A phenylalanine on one of the target's helices stands out at this site, with three side chains of the starting binder gathered around it. The target is a HigA family addiction module antitoxin from an uncultured Roseobacter species, and its partner is a helical minibinder of 71 residues.

The target sequence: MIALANPRHPREILSVEFIDKMKLTSKSVADSVFLAEDDIESIIAGTIDFTADLALRLSAFFGTTPDFWTALQQSYDLSLVRGNDRLQAKLGRIVPTMAIDIQRSTPY

The starting binder: SMSPEERARYKRLYDELAEQIAEEMRRESGVPVTAEEVAADPALLWMMAIEMGVDVAITRRAYKAYLLSLQ

Predicted starting complex, target first:
């Protein structure tokens, strides 16, 4: 998946672009996806991350791709790291493992 | 459920949206992406449609038409 240059946090997208714009509530969304209201409120507040289970339920309810919310979370997380020059310098120093290259592969 | 006419209309809209997104991504980020690549990656299409301010209801109908076109 192609990463966006400046992605918004998935909790903001859920809260602003979906729930608020569709005039829903955390409770009505939670009820519709068979979760507790606190699960929806915790995601919006940023006290927990999107789990795969939560993400799939929200994707089904809102009619997006099944992986929509997990893709948003991944894109956001990667954007934070890609903008970190010190981490990028460290990543350039990591040498890939040779372990796969040592094992003999069968030609098929 | 979508009529055949609505399905065709929203499928064209899906493809047009993919073209607009590809152009936006090239302009904003310099990412070399084609409209075909965006259309084949609905998760990307959804994320960019949100960022570009496209109505969620319109995006959902376009996406549904795309899914029906794969059947």

That phenylalanine is the target's Phe18, and the binder meets it with Trp46, Ile50 and Val56. Each step below edits the running best, which at first is the starting binder. All structures and binding effects here come from computation, and none was measured in a laboratory.

What does Trp46→Val + Tyr63→Ala do to the binder? Predicted binding is reduced. Trp46 lies against the target's Phe18, Thr64 and Phe68, and Tyr63 against its Thr64 and Thr65. With both rings gone, the binder cannot be placed reliably. Lost packing is the likely cause, though the two edits cannot be separated here.

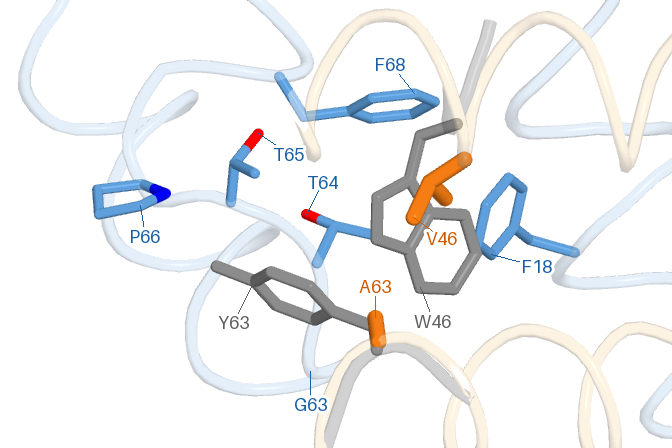
Trp46→Val + Tyr63→Ala on the earlier pose, with old side chains gray, new ones orange, and target residues including Phe18, Thr64 and Phe68 blue. In every panel, a dashed line is a polar contact in that particular model; the text counts only contacts that most of the models share.

How does Trp46→Leu fare alone? It is predicted to bind more weakly, and no dependable pose emerges. Leucine is still hydrophobic, but probably too small to span the target's Phe18, Thr64 and Phe68 as the broad indole ring does.

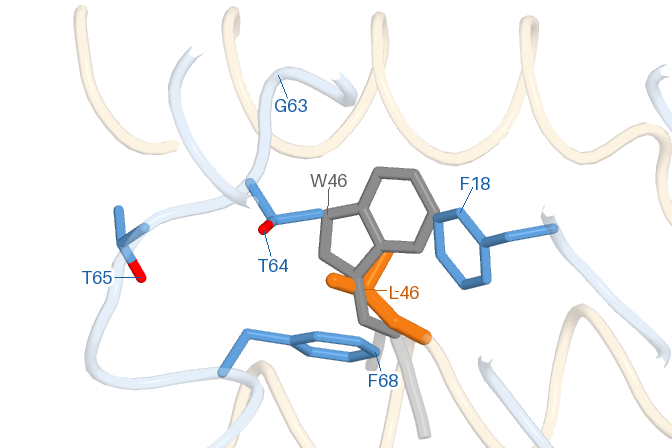
Trp46→Leu beside the target's Phe18, Thr64 and Phe68.

What about Met47→Lys? Predicted binding is essentially unchanged, so methionine stays. It rests on the target's Met1 and Leu72, whereas lysine only grazes Phe68, Leu72 and Ser75. The binder also shifts, and its Met25 leaves the target's Ile2. The contacts don't explain why these losses cost so little.

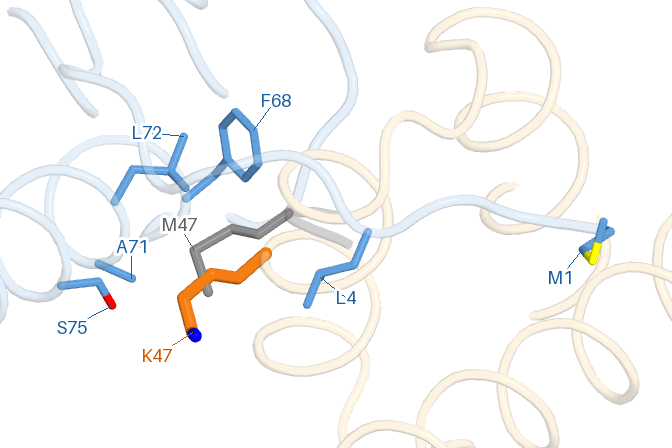
Met47→Lys with the target's Met1, Phe68, Leu72 and Ser75.

What happens with Tyr63→Leu? The edit is expected to reduce affinity. Tyrosine covers the target's Thr64 and Thr65, while the leucine variant has no clear placement. A flat ring may suit this loop better than a branched side chain.

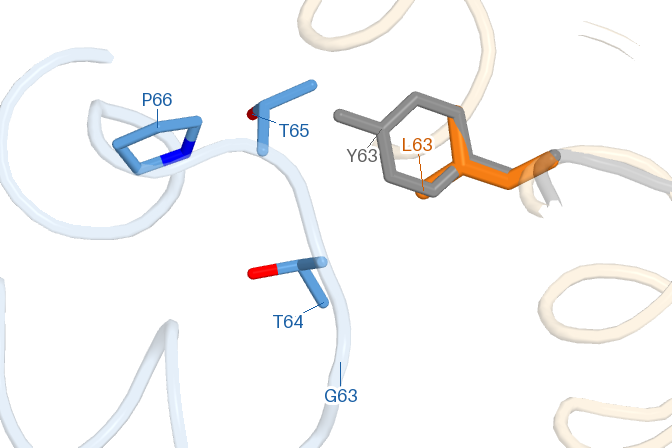
Tyr63→Leu laid onto the earlier pose, by target residues Gly63 through Pro66.

Where does Arg60→Gln lead? Predicted binding is improved, and this becomes the running best. Arginine only brushes the target's Phe62 and Gly63, but glutamine forms a hydrogen bond to the backbone of Phe62. The shorter, neutral side chain seems to put its amide at a suitable distance.

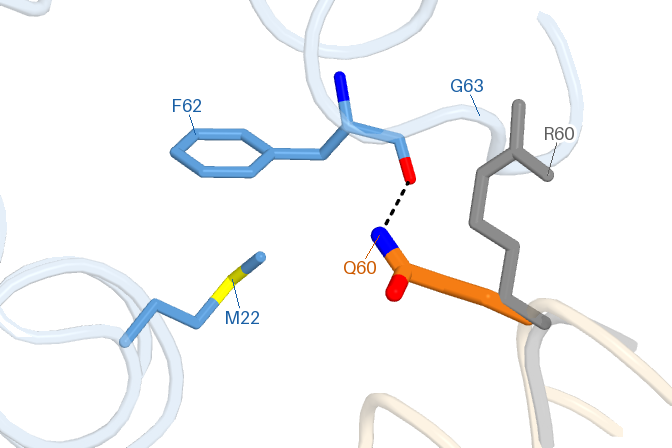
Arg60→Gln near the target's Met22, Phe62 and Gly63.

What follows from Glu51→Pro? Predicted binding is sharply reduced. Glutamate by now makes only glancing contact with the target's Arg8, yet the variant loses any reliable pose. Position 51 is in the binder's third helix, and proline, lacking a backbone amide hydrogen, probably distorts the helix that also carries Trp46 and Ile50.

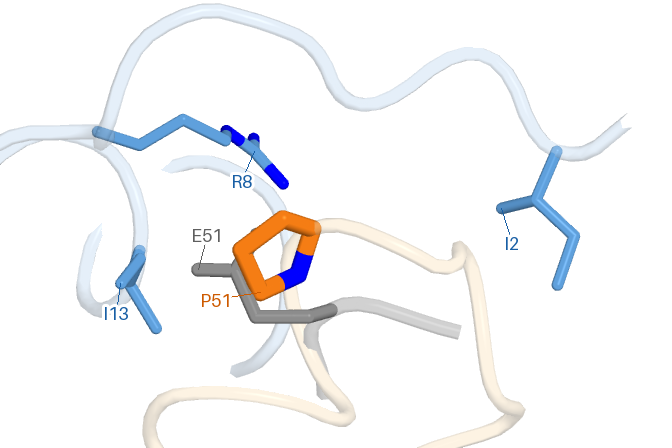
Glu51→Pro with the target's Ile2, Arg8 and Ile13.

How about Glu51→Asp + Tyr63→Trp? This pair is predicted to bind more weakly. Glu51 skims the target's Arg8 and Tyr63 lies along its Gly63, Thr64 and Thr65, but the new contacts are too uncertain to read. Tryptophan may be too bulky for that loop, although neither edit is tested alone.

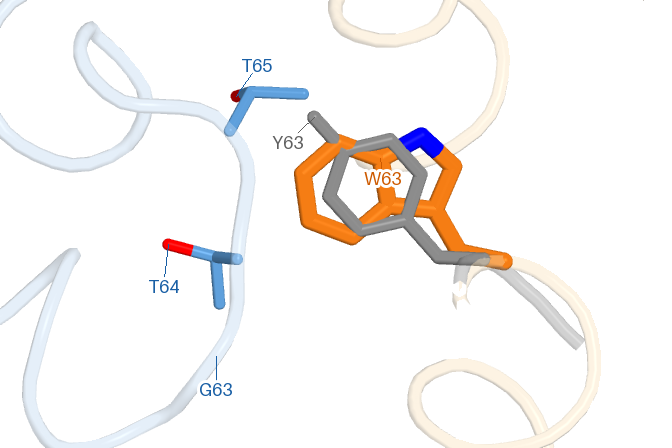
Tyr63→Trp beside the target's Gly63, Thr64 and Thr65.

What comes of Pro42→Ile + Ala43→Gly? The step is expected to reduce affinity. Both residues sit early in the third helix, lightly touching the target's Thr65, with Ala43 also near its Asp67. The variant has no settled pose, perhaps because the edits disturb the start of the helix.

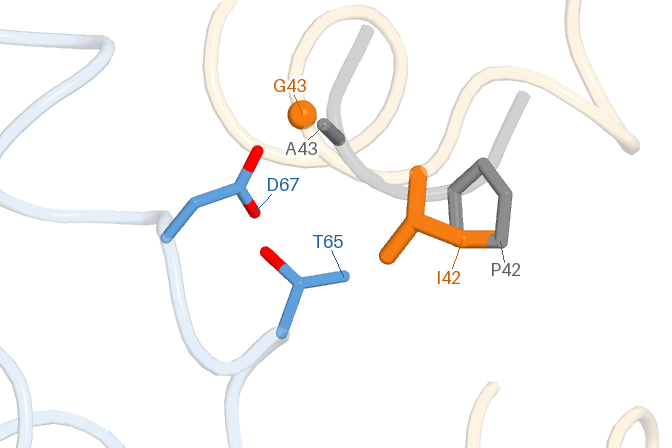
Pro42→Ile + Ala43→Gly on the earlier pose, with the target's Thr65 and Asp67.

And Glu51→Leu + Ala57→Leu? The design is predicted to bind more tightly, and both edits carry forward. Leu51 trades a faint contact with the target's Arg8 for packing against its Leu4. In the fourth helix, Leu57 reaches the target's Met22, where alanine had no steady partner. Either new hydrophobic contact, or both, could account for the gain.

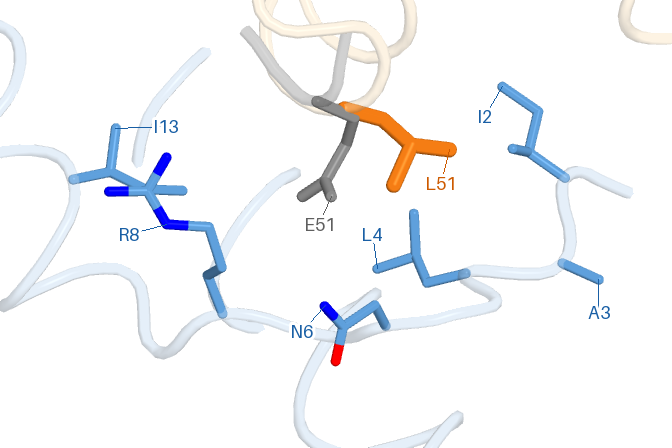
Glu51→Leu among target residues including Ile2, Leu4 and Arg8.

What is the effect of Pro42→Leu + Tyr63→Ser? Predicted binding is greatly reduced. Pro42 hardly meets the target's Thr65, while Tyr63 covers the loop from Gly63 to Thr65, and the variant cannot be positioned with confidence. Losing the ring fits the earlier leucine result at 63, though losing proline may contribute.

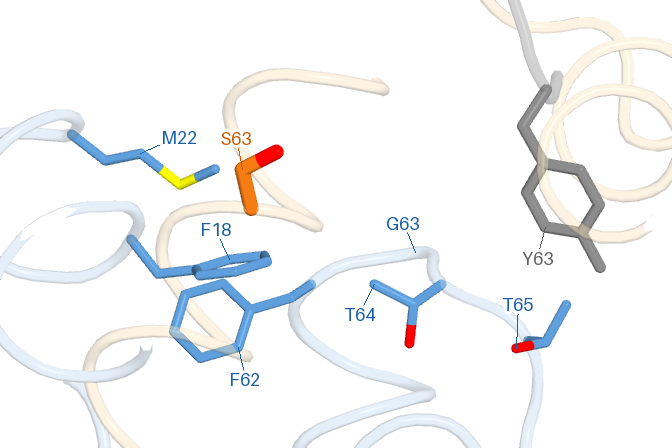
Tyr63→Ser on the earlier pose, with target residues including Gly63, Thr64 and Thr65.

How does the binder respond to Asp55→Leu? It is predicted to bind far more weakly, with no trustworthy pose. This loop aspartate only just reaches the target's Lys21, so direct contact explains little. It might support the turn into the fourth helix, or offer a favorable charge near the lysine.

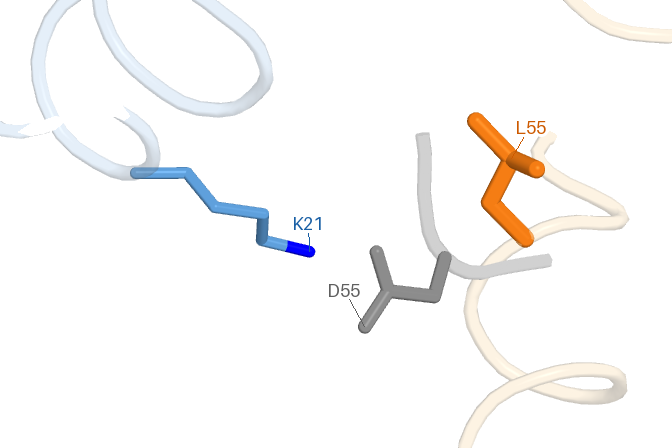
Asp55→Leu laid onto the earlier pose, near the target's Lys21.

What does Met47→Leu bring? It is expected to enhance affinity and joins the running best. Leucine sits against the target's Ala71 and Leu72, just as methionine does at this stage, while the binder's Pro42, Ala43 and Trp46 gain packing against the target's Thr65. The less flexible side chain may help the whole helix seat more closely.

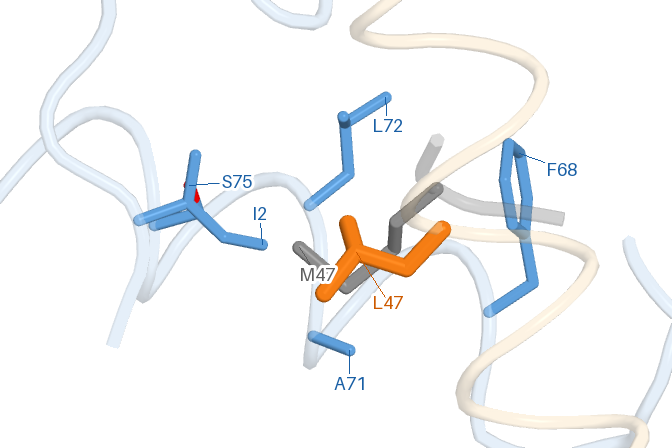
Met47→Leu with target residues including Phe68, Ala71 and Leu72.

How does Gln60→Trp turn out? Predicted binding is strongly reduced. Tryptophan leans on the target's Gly63 but gives up the hydrogen bond to the Phe62 backbone. A well-placed polar group appears to be worth more here than a large ring.

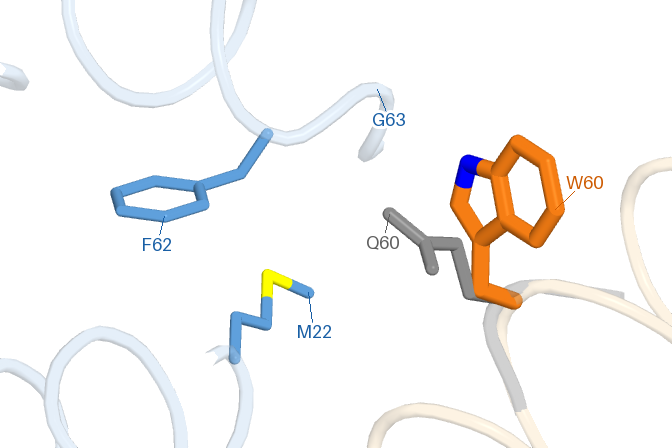
Gln60→Trp beside the target's Met22, Phe62 and Gly63.

What about Pro42→His + Tyr63→Arg? The pair is expected to reduce affinity substantially. Proline now rests on the target's Thr65 and tyrosine on Gly63 through Thr65, whereas the variant finds no convincing arrangement. Polar replacements probably pack poorly on this loop, though each edit's share is unknown.

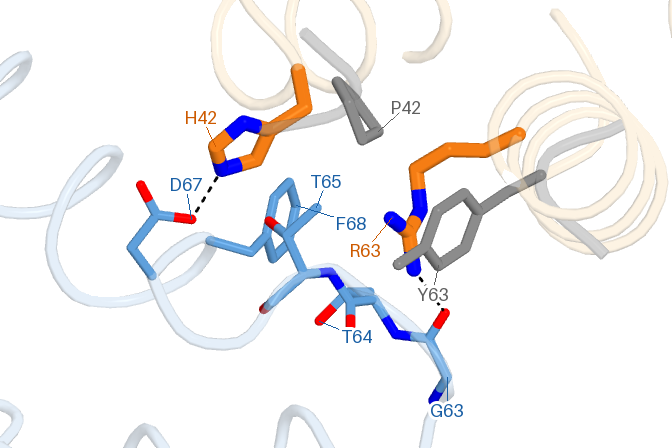
Pro42→His + Tyr63→Arg with target residues including Gly63, Thr65 and Asp67.

Where does Ala43→Leu + Tyr63→Phe leave things? Predicted binding is about the same, and neither edit is kept. Phenylalanine preserves tyrosine's loop contacts, suggesting that the ring matters more than the hydroxyl. Position 43 moves from the target's Thr65 to its Asp67 and Ala71. The binder's Leu47 gains the target's Phe68, but its Pro42 and Trp46 lose Thr65, so the changes may cancel.

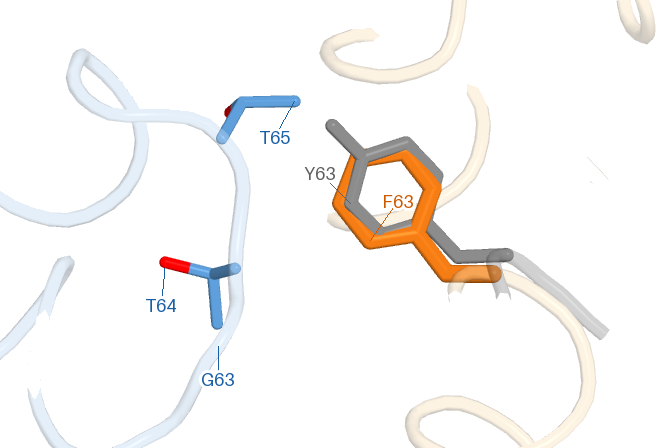
Tyr63→Phe alongside the target's Gly63, Thr64 and Thr65.

What happens with Ala43→Gly + Leu57→Arg? Predicted binding is improved, and both are adopted. Arg57 keeps the contact with the target's Met22 and adds Lys21, plausibly through its long hydrocarbon stem, and the binder's Val56 also reaches Met22. Gly43 loosens from the target's Thr65, while Trp46 loses Thr65 and Leu47 loses Ala71. The gains seem to outweigh the losses, but neither edit is isolated.

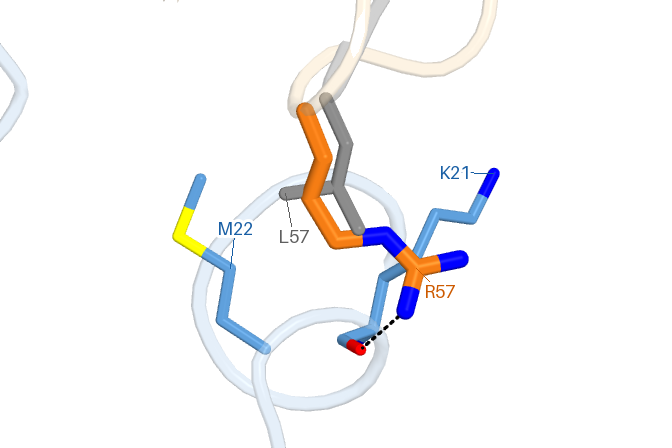
Leu57→Arg by the target's Lys21 and Met22.

And Met25→Leu + Leu51→Asp? Predicted binding holds roughly level, so the running best stands. Leu25, in the first helix, drops methionine's contact with the target's Ile2. Asp51 still meets the target's Leu4 and adds a hydrogen bond to its Asn6 backbone. Elsewhere, Leu47 regains the target's Ala71, while Ile50 loses Phe18 and Val56 loses Met22, in what looks like an even trade.

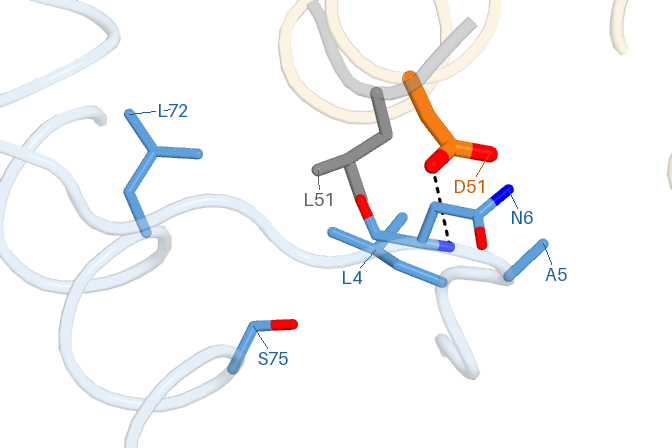
Leu51→Asp with target residues including Leu4, Ala5 and Asn6.

What does Val56→Ala do? The variant is predicted to bind more tightly and becomes the running best. Valine, in the fourth helix, contacts the target's Glu17, Phe18 and Met22. Alanine keeps only Phe18, and the binder's Ile50 picks up Glu17. The smaller side chain may relieve crowding, though the contacts alone don't establish that.

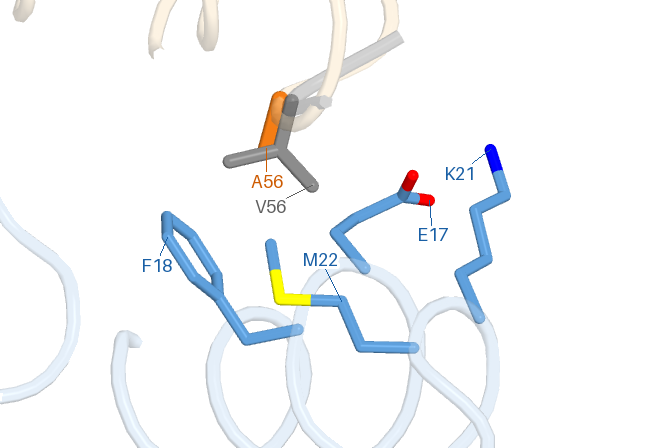
Val56→Ala among the target's Glu17, Phe18, Lys21 and Met22.

That design is the best overall, and it is predicted to bind far more tightly than the start, with a confidently modelled interface. It carries Ala43→Gly + Met47→Leu + Glu51→Leu + Val56→Ala + Ala57→Arg + Arg60→Gln.

The final binder: SMSPEERARYKRLYDELAEQIAEEMRRESGVPVTAEEVAADPGLLWLMAILMGVDARITQRAYKAYLLSLQ

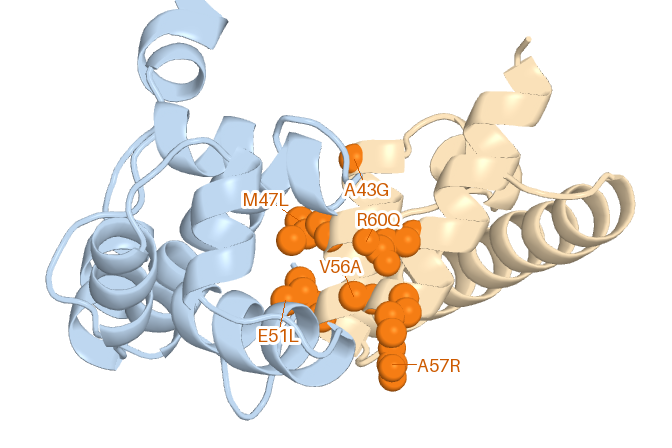
The final complex, with the target pale blue, the binder pale orange, and side chains that differ from the start as orange spheres.

For this target, the predictions favor a hydrophobic face on the binder's third helix. Trp46 spans the target's Phe18, Thr64 and Phe68, Ile50 meets its Ile13, Glu17 and Phe68, and leucine at 47 covers its Leu72. Pro42, Met48 and Leu51 extend that face to the target's Thr65, Ile2 and Leu4, respectively, although position 51 can also accommodate aspartate in one combination.

On the fourth helix, they favor a small residue at 56 against the target's Phe18 and glutamine at 60 to bond with its Phe62 backbone. Position 63 suits tyrosine, or possibly phenylalanine, over the target's Gly63 to Thr65 loop. A long side chain at 57 also looks useful, on the evidence of paired edits, and in the final model arginine lies along the target's Lys21 and Met22 and hydrogen-bonds to the Lys21 backbone. The predictions argue against shrinking Trp46, removing the ring at 63, placing proline at 51 or tryptophan at 60, and swapping Asp55 for leucine. Replacing Pro42 also deserves caution, though it is only ever changed alongside another residue.